Substitutions in a nanobody designed against NusB

The starting design is a 112-residue nanobody (VHH) modelled against a largely helical surface of the transcription antitermination protein NusB from Planctomycetota. All structures and effects on binding described here are computational predictions, not measurements.

Target sequence: MKIDRAARRCALQAMYQFDADEAADHEVVEETLEGSGAERSAQSTGFSLATKAWDAHERNDLEINQVSSEWPIRRQPMVDRNVIRLALYEIKEGVTPMKVAINEAVELAREFGGEKSPGFVNAVLDELAKLGGEDAAIPSESDS

Starting nanobody: EVQLVESGGGLVQAGGSLRLSCVASGIISGLNTMAWYRQPPGNERDWVATISRRSTKYADSVKGRFTVSRDNAKNTLYLQMNSLEPEDTATYYCWDPLHLIWGQGTLVTVSS

A model of the two together, with the target as the first chain:
Amino acid sequence: MKIDRAARRCALQAMYQFDADEAADHEVVEETLEGSGAERSAQSTGFSLATKAWDAHERNDLEINQVSSEWPIRRQPMVDRNVIRLALYEIKEGVTPMKVAINEAVELAREFGGEKSPGFVNAVLDELAKLGGEDAAIPSESDS
Amino acid sequence: EVQLVESGGGLVQAGGSLRLSCVASGIISGLNTMAWYRQPPGNERDWVATISRRSTKYADSVKGRFTVSRDNAKNTLYLQMNSLEPEDTATYYCWDPLHLIWGQGTLVTVSS
Repeated sequence: MKIDRAARRCALQAMYQFDADEAADHEVVEETLEGSGAERSAQSTGFSLATKAWDAHERNDLEINQVSSEWPIRRQPMVDRNVIRLALYEIKEGVTPMKVAINEAVELAREFGGEKSPGFVNAVLDELAKLGGEDAAIPSESDS
Repeated sequence: EVQLVESGGGLVQAGGSLRLSCVASGIISGLNTMAWYRQPPGNERDWVATISRRSTKYADSVKGRFTVSRDNAKNTLYLQMNSLEPEDTATYYCWDPLHLIWGQGTLVTVSS
């Protein structure tokens, strides 16, 4: 399935709302996307993507904090961290080629973020790609 | 380019009413989907209300007491707050979920 830029824009808009209010009513969030001007299919795809990326964010935040130890998730601007969360989800699920996911994340950061956001997002995602969402095997057992 | 400026906050007695305004400037893309949030002192922001093209939705805690409305000719979002209670004391923010922009907030203090 191809995820277009309009769907990613909708996904970021939804994820930001989830991040701003963890008790947010998902039907209300989905309704806000009707104002975006995107086609209904892009709204639906974007909302689904956002929901899935948000469901994974606690696990994925651990990886983001590992490569961004000086600027952990809590200290990142909300646009930047949610752009990174979205792209990392796409990469780990294999639904988007890595270079495409990073490029689209940089474009979202350019559109919605601050002056330094595109560079920051790019640097963090480059480091996450090196840690190998696709290449690294993490031991599944531990004696805790 | 897009900016949101809230006004209308102040001190009011319990049971009273206030109307908040949020003026949007700059280019607002797409349809006018807007929301109100509030942040009580020392707490996180809570959703209050959303107005979209299709509907208006409210948090349970304000339903029946608060009304959100919009004047598109003036690019202004309103929050009419009636039957105010001390627990409504907060900084109120308007929120544009499509441009990902918050206003600077307006303080409402409800005294008992």

Numbering is sequential along each chain and follows no antibody scheme. The nanobody's CDR3 loop lies across target Gln13, Tyr16 and Gln17, CDR1 meets target Thr32, and CDR2 faces target Val28, Glu31 and Glu34. Framework residues Tyr37, Trp47 and Trp102 extend the interface. Each variant is made from, and compared with, the running best, initially this design.

(1) Binder leucine 98, which contacts target Gln13, Gly35 and Ser36, is changed to tyrosine, and histidine 99, which grazes target Phe112, to isoleucine. The variant ranks far worse and is dropped. No reliable pose emerges. Tyrosine may be too bulky here, but the effects of the two substitutions cannot be separated.

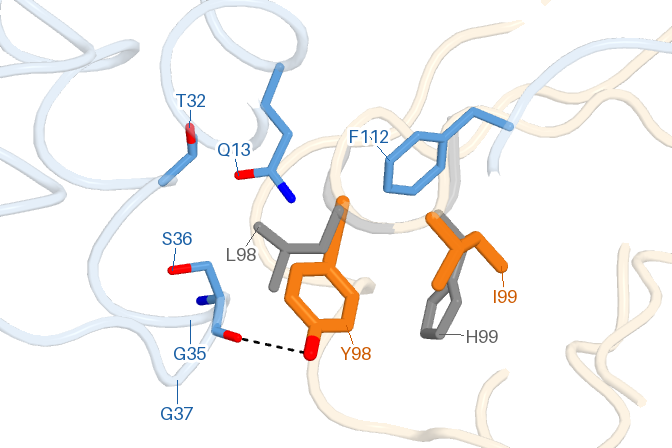
Leucine 98 to tyrosine and histidine 99 to isoleucine near target Gln13, Gly35, Ser36 and Phe112, with old side chains gray, new ones orange and target residues blue. Each close-up shows one of several predicted models, with close polar atoms joined by dashes; a bond that most other predictions lack is treated as absent in the text.

(2) Binder threonine 50, resting against target Val28, becomes valine. Predicted affinity is lower, so threonine stays. Val50 has no consistent target contact, and binder Tyr37 loses its contact with target Asp21. The two side chains are similar in size, which suggests that the hydroxyl matters.

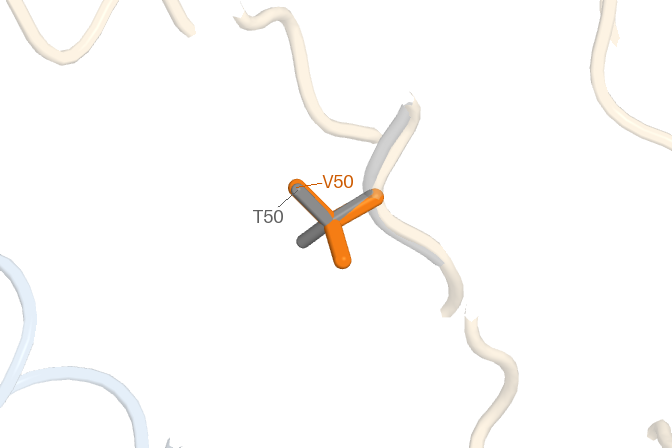
Threonine 50 to valine, with the earlier binder superposed on the new pose and no target residue near enough to draw.

(3) Binder serine 52, in marginal contact with target Glu31, becomes leucine. This variant ranks better and becomes the running best. Leu52 lies against target Glu31 and Thr32, and the added packing plausibly outweighs the loss of a hydrogen bond from binder Ser55 to that glutamate.

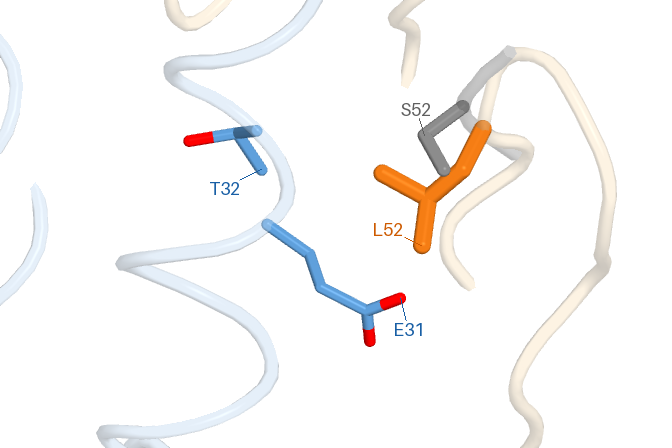
Serine 52 to leucine, beside target Glu31 and Thr32.

(4) Binder leucine 100, seated among target Leu12, Gln13, Tyr16, Val79 and Phe112, becomes serine. Predicted affinity is much lower, and leucine is retained. The nanobody can no longer be placed with confidence. A small polar side chain probably leaves this mostly hydrophobic patch uncovered, removing an anchor.

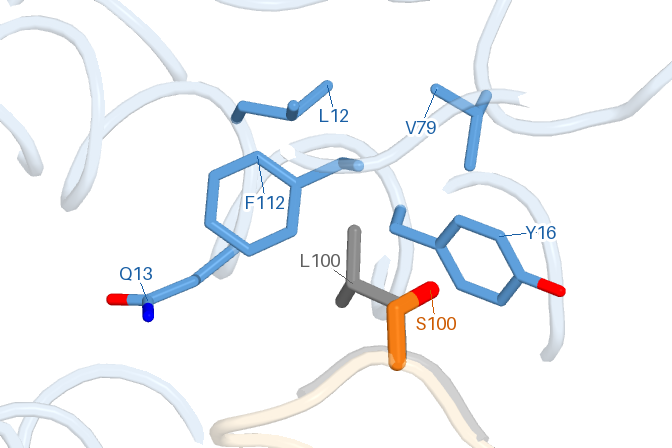
Leucine 100 to serine, superposed on the earlier pose among target Leu12, Gln13, Tyr16, Val79 and Phe112.

(5) The binder substitutions are leucine 98 to asparagine and leucine 100 to isoleucine. Leu98 touches target Gln13, Gly35 and Ser36, with a backbone hydrogen bond to Gln13, while Leu100 occupies the hydrophobic patch. The pair ranks better and is carried forward. Asn98 keeps the old contacts and adds hydrogen bonds to target Gln13 and the backbone of target Thr32. Ile100 covers the patch except for Val79. The amide, which can both donate and accept hydrogen bonds, may suit its polar surroundings, although this variant isolates neither substitution.

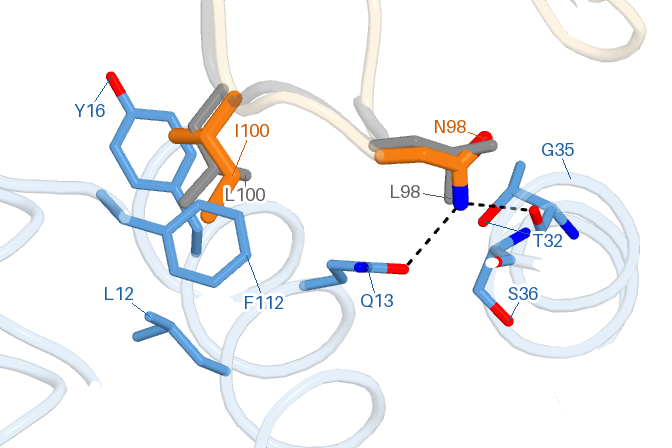
Leucine 98 to asparagine and leucine 100 to isoleucine, with target Leu12, Gln13, Tyr16, Thr32 and Phe112.

(6) Binder leucine 52, against target Glu31 and Thr32, becomes threonine, and proline 97, against target Gln17 and Thr32, becomes valine. The result ranks far worse and is discarded. Thr52 and Ser55 of the binder hydrogen-bond to target Glu31, and binder Arg54 gains salt bridges. However, Val97 loses target Gln17, and binder Asn98 loses its packing with target Gln13 and its bond to the target Thr32 backbone. Proline's rigid ring may help to position its neighbour.

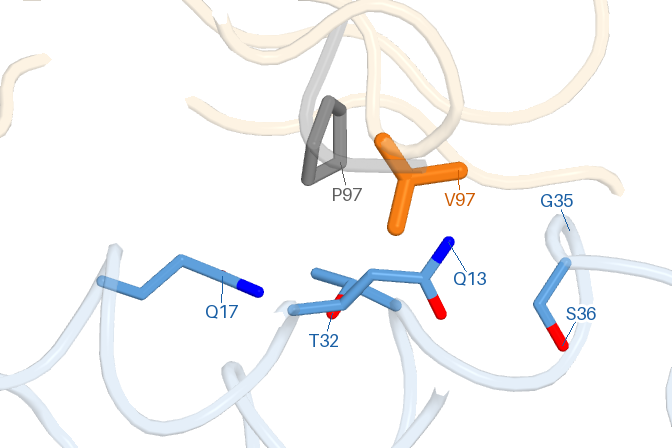
Proline 97 to valine, with target Gln13, Gln17, Thr32, Gly35 and Ser36.

(7) Leucine 52 to threonine is now paired with histidine 99 to arginine. The binder's leucine contacts target Glu31 and Thr32, and its histidine only brushes target Phe112. Predicted affinity is higher, and both substitutions are kept. Thr52 packs against and hydrogen-bonds to target Glu31, while binder Arg54 gains contact with target Glu31 and a salt bridge to Glu34. Arg99 remains peripheral. A better polar fit to the acidic surface is plausible, though either substitution could be responsible. The tolerance of Thr52 here implicates Val97 in variant 6.

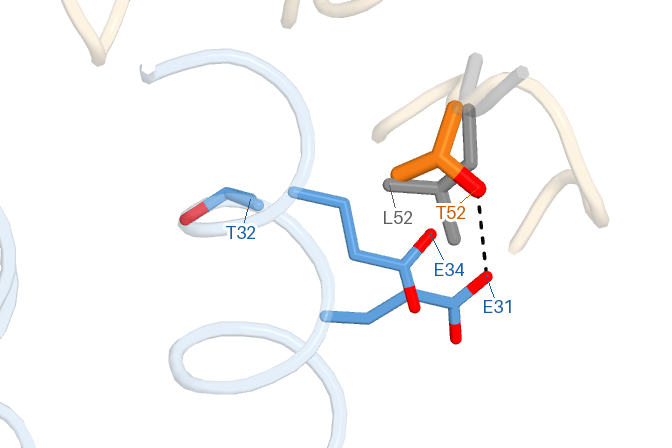
Leucine 52 to threonine, near target Glu31, Thr32 and Glu34.

(8) Binder arginine 54 becomes lysine, and lysine 57 becomes arginine. Arg54 touches target Glu31 and forms a salt bridge with Glu34; Lys57 touches target Val28 and forms one with Glu31. The exchange ranks worse and is not kept. Arg57 pairs with target Asp25 as well as Glu31, but Lys54 scarcely reaches either glutamate. Since net charge is unchanged, side-chain reach and geometry probably matter.

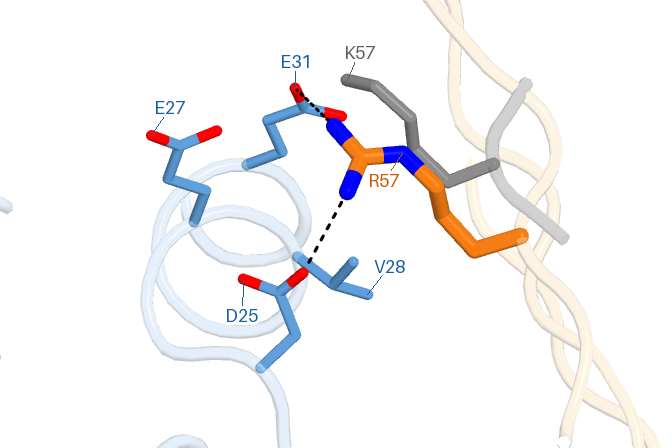
Lysine 57 to arginine, with target Asp25, Glu27, Val28 and Glu31.

(9) Binder arginine 54, which engages target Glu31 and Glu34, is changed to leucine, and proline 97, which rests on target Thr32, to serine. Predicted affinity is far lower, leaving the running best in place. There is no dependable pose to inspect. Removing a complementary charge, loosening CDR3, or both could account for the result.

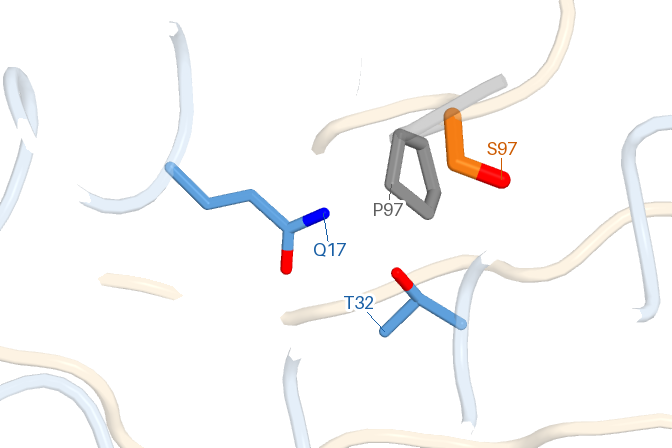
Proline 97 to serine, beside target Gln17 and Thr32.

(10) Binder tryptophan 95, lying against target Tyr16 and Gln17, becomes histidine. The variant ranks better and takes over as the running best. His95 touches only target Tyr16, but binder Trp47 gains packing and a backbone hydrogen bond with target Asp21, and binder Pro97 regains target Gln17. The smaller ring may let the surrounding surfaces settle closer together.

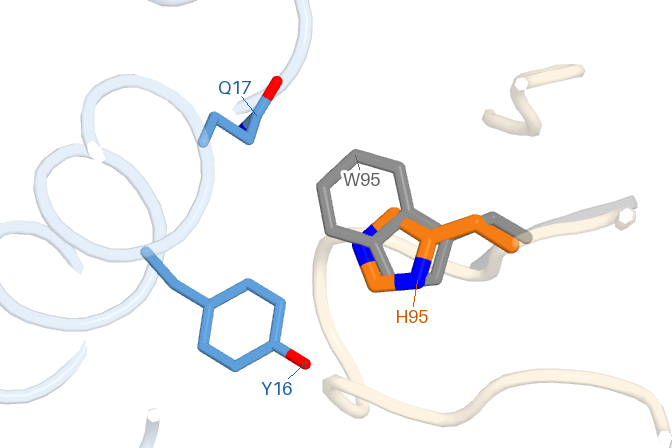
Tryptophan 95 to histidine, beside target Tyr16 and Gln17.

(11) Binder histidine 95, on target Tyr16, reverts to tryptophan, and asparagine 98, hydrogen-bonded to target Gln13 and Thr32, reverts to leucine. Together they rank far worse, and neither is adopted. Trp95 still meets Tyr16. Leu98 adds contact with target Leu33 and keeps its backbone bond to Gln13, but lacks the amide's hydrogen bonds. The drop is larger than the gain in variant 10, suggesting that both reversions contribute.

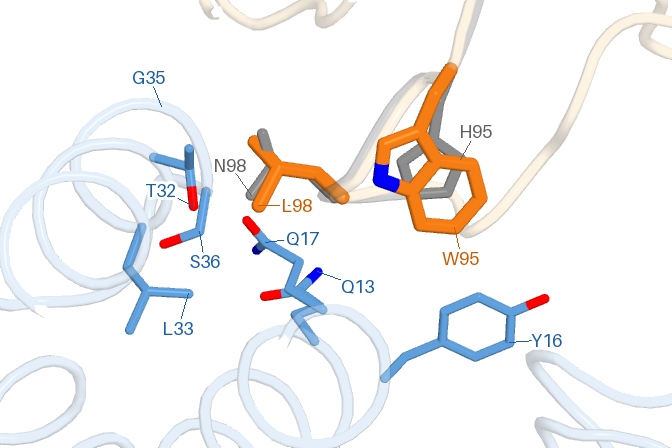
Histidine 95 to tryptophan and asparagine 98 to leucine, with target Gln13, Tyr16, Gln17, Thr32 and Leu33.

(12) Binder isoleucine 100, in contact with target Leu12, Gln13, Tyr16 and Phe112, returns to leucine. Predicted affinity is essentially unchanged, and isoleucine stays. Leucine reaches the same residues, so the patch appears to accept either isomer. This points to Asn98 as the likelier source of the gain in variant 5.

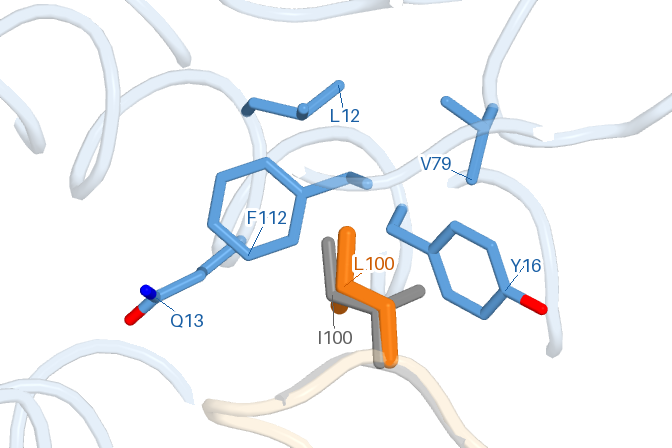
Isoleucine 100 to leucine, among target Leu12, Gln13, Tyr16, Val79 and Phe112.

(13) Binder threonine 50, next to target Val28, becomes tryptophan. This ranks worse and is set aside. Trp50 spans target Gln17, Val28 and Thr32, and binder His95 gains a hydrogen bond to Gln17. However, binder Trp47 loses its backbone bond to target Asp21, and binder Pro97 leaves target Thr32. The large ring seems to disturb contacts worth more than those it adds.

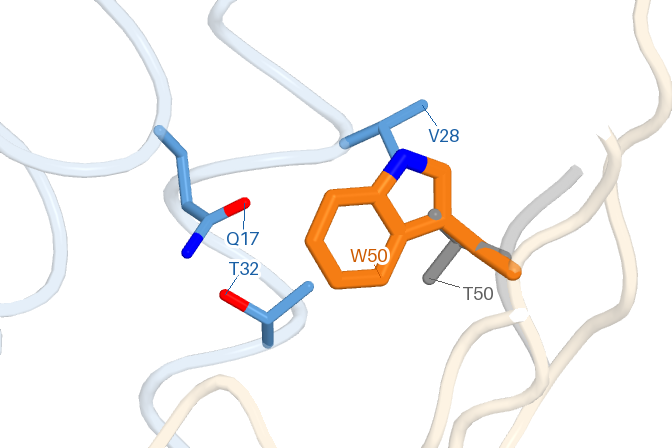
Threonine 50 to tryptophan, with target Gln17, Val28 and Thr32.

(14) The same threonine 50, still against target Val28, becomes serine. The ranking is about level, and threonine is retained. Ser50 only skims Val28, so that packing appears dispensable. Taken with valine and tryptophan, this suggests a preference for a small hydroxyl-bearing residue, although no hydrogen bond to the target explains it.

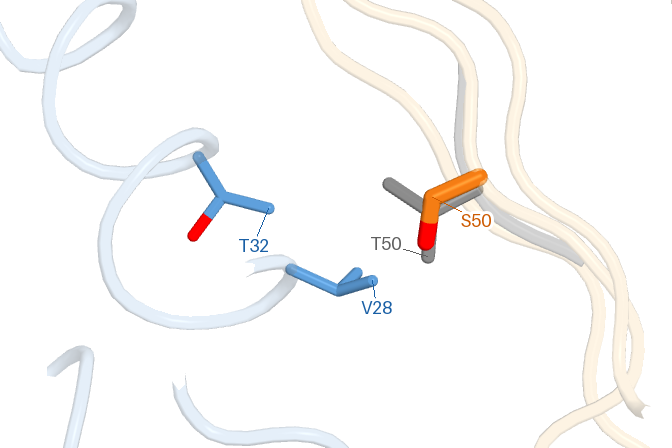
Threonine 50 to serine, near target Val28 and Thr32.

(15) Threonine 50 to tryptophan is combined with proline 97 to glutamine. The binder's threonine touches target Val28, and its proline target Gln17 and Thr32. Predicted affinity is much lower, and the running best stands. The nanobody shifts: Trp50 meets target Gln17, Ala20, Asp21 and Val28, while Gln97 retains only Gln17. Despite new hydrogen bonds elsewhere, binder Asn98 loses one to target Gln13 and binder Trp47 loses its own to target Asp21. Comparison with variant 13 suggests that removing proline adds to the penalty.

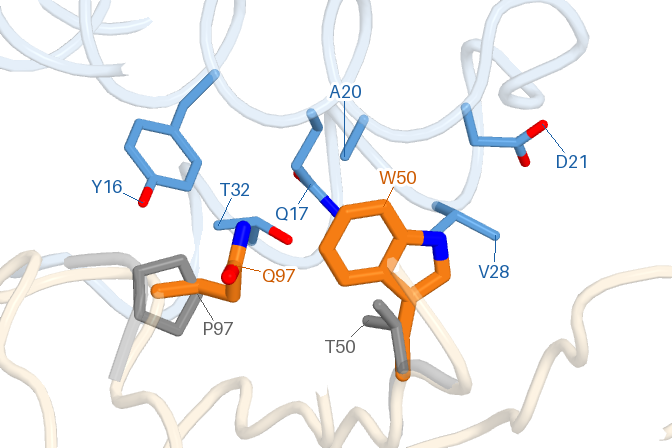
Threonine 50 to tryptophan and proline 97 to glutamine, with the earlier binder superposed on the new pose near target Gln17, Ala20, Asp21, Val28 and Thr32.

The best design overall is variant 10, which ranks far better than the start and has a confidently predicted interface. It carries serine 52 to threonine, tryptophan 95 to histidine, leucine 98 to asparagine, histidine 99 to arginine and leucine 100 to isoleucine.

Final nanobody: EVQLVESGGGLVQAGGSLRLSCVASGIISGLNTMAWYRQPPGNERDWVATITRRSTKYADSVKGRFTVSRDNAKNTLYLQMNSLEPEDTATYYCHDPNRIIWGQGTLVTVSS

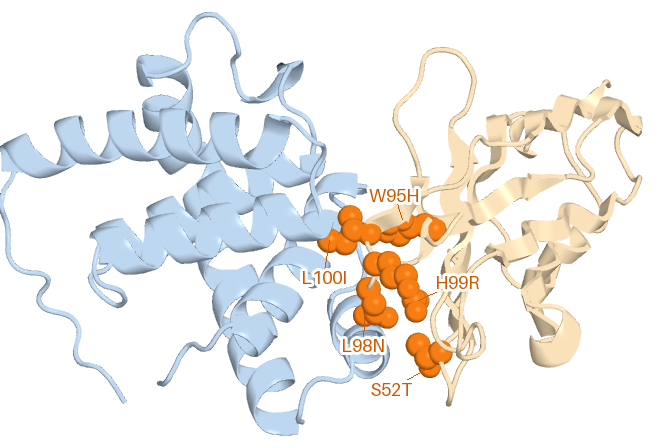
The whole final complex, with the target pale blue, the binder pale orange and side chains that differ from the start as orange spheres.

Against this target, the predictions favor an interface centred on CDR3. Binder position 100 calls for leucine or isoleucine to cover target Leu12, Tyr16 and Phe112. Asparagine at 98 supplies hydrogen bonds to target Gln13 and Thr32, proline at 97 probably holds the loop in shape, and histidine is preferred to tryptophan at 95, where it joins binder Trp102 against target Tyr16. In CDR2, the predictions favor threonine or serine at 50, a residue at 52 that engages target Glu31, such as threonine, and arginine at 54 opposite target Glu34, although position 54 is never varied alone.

The predictions disfavor a small polar residue at binder position 100, valine or tryptophan at 50, and every tested combination that removes Pro97 or Arg54. Extra contacts at one position offer little predicted benefit when they come at the expense of hydrogen bonds and packing nearby.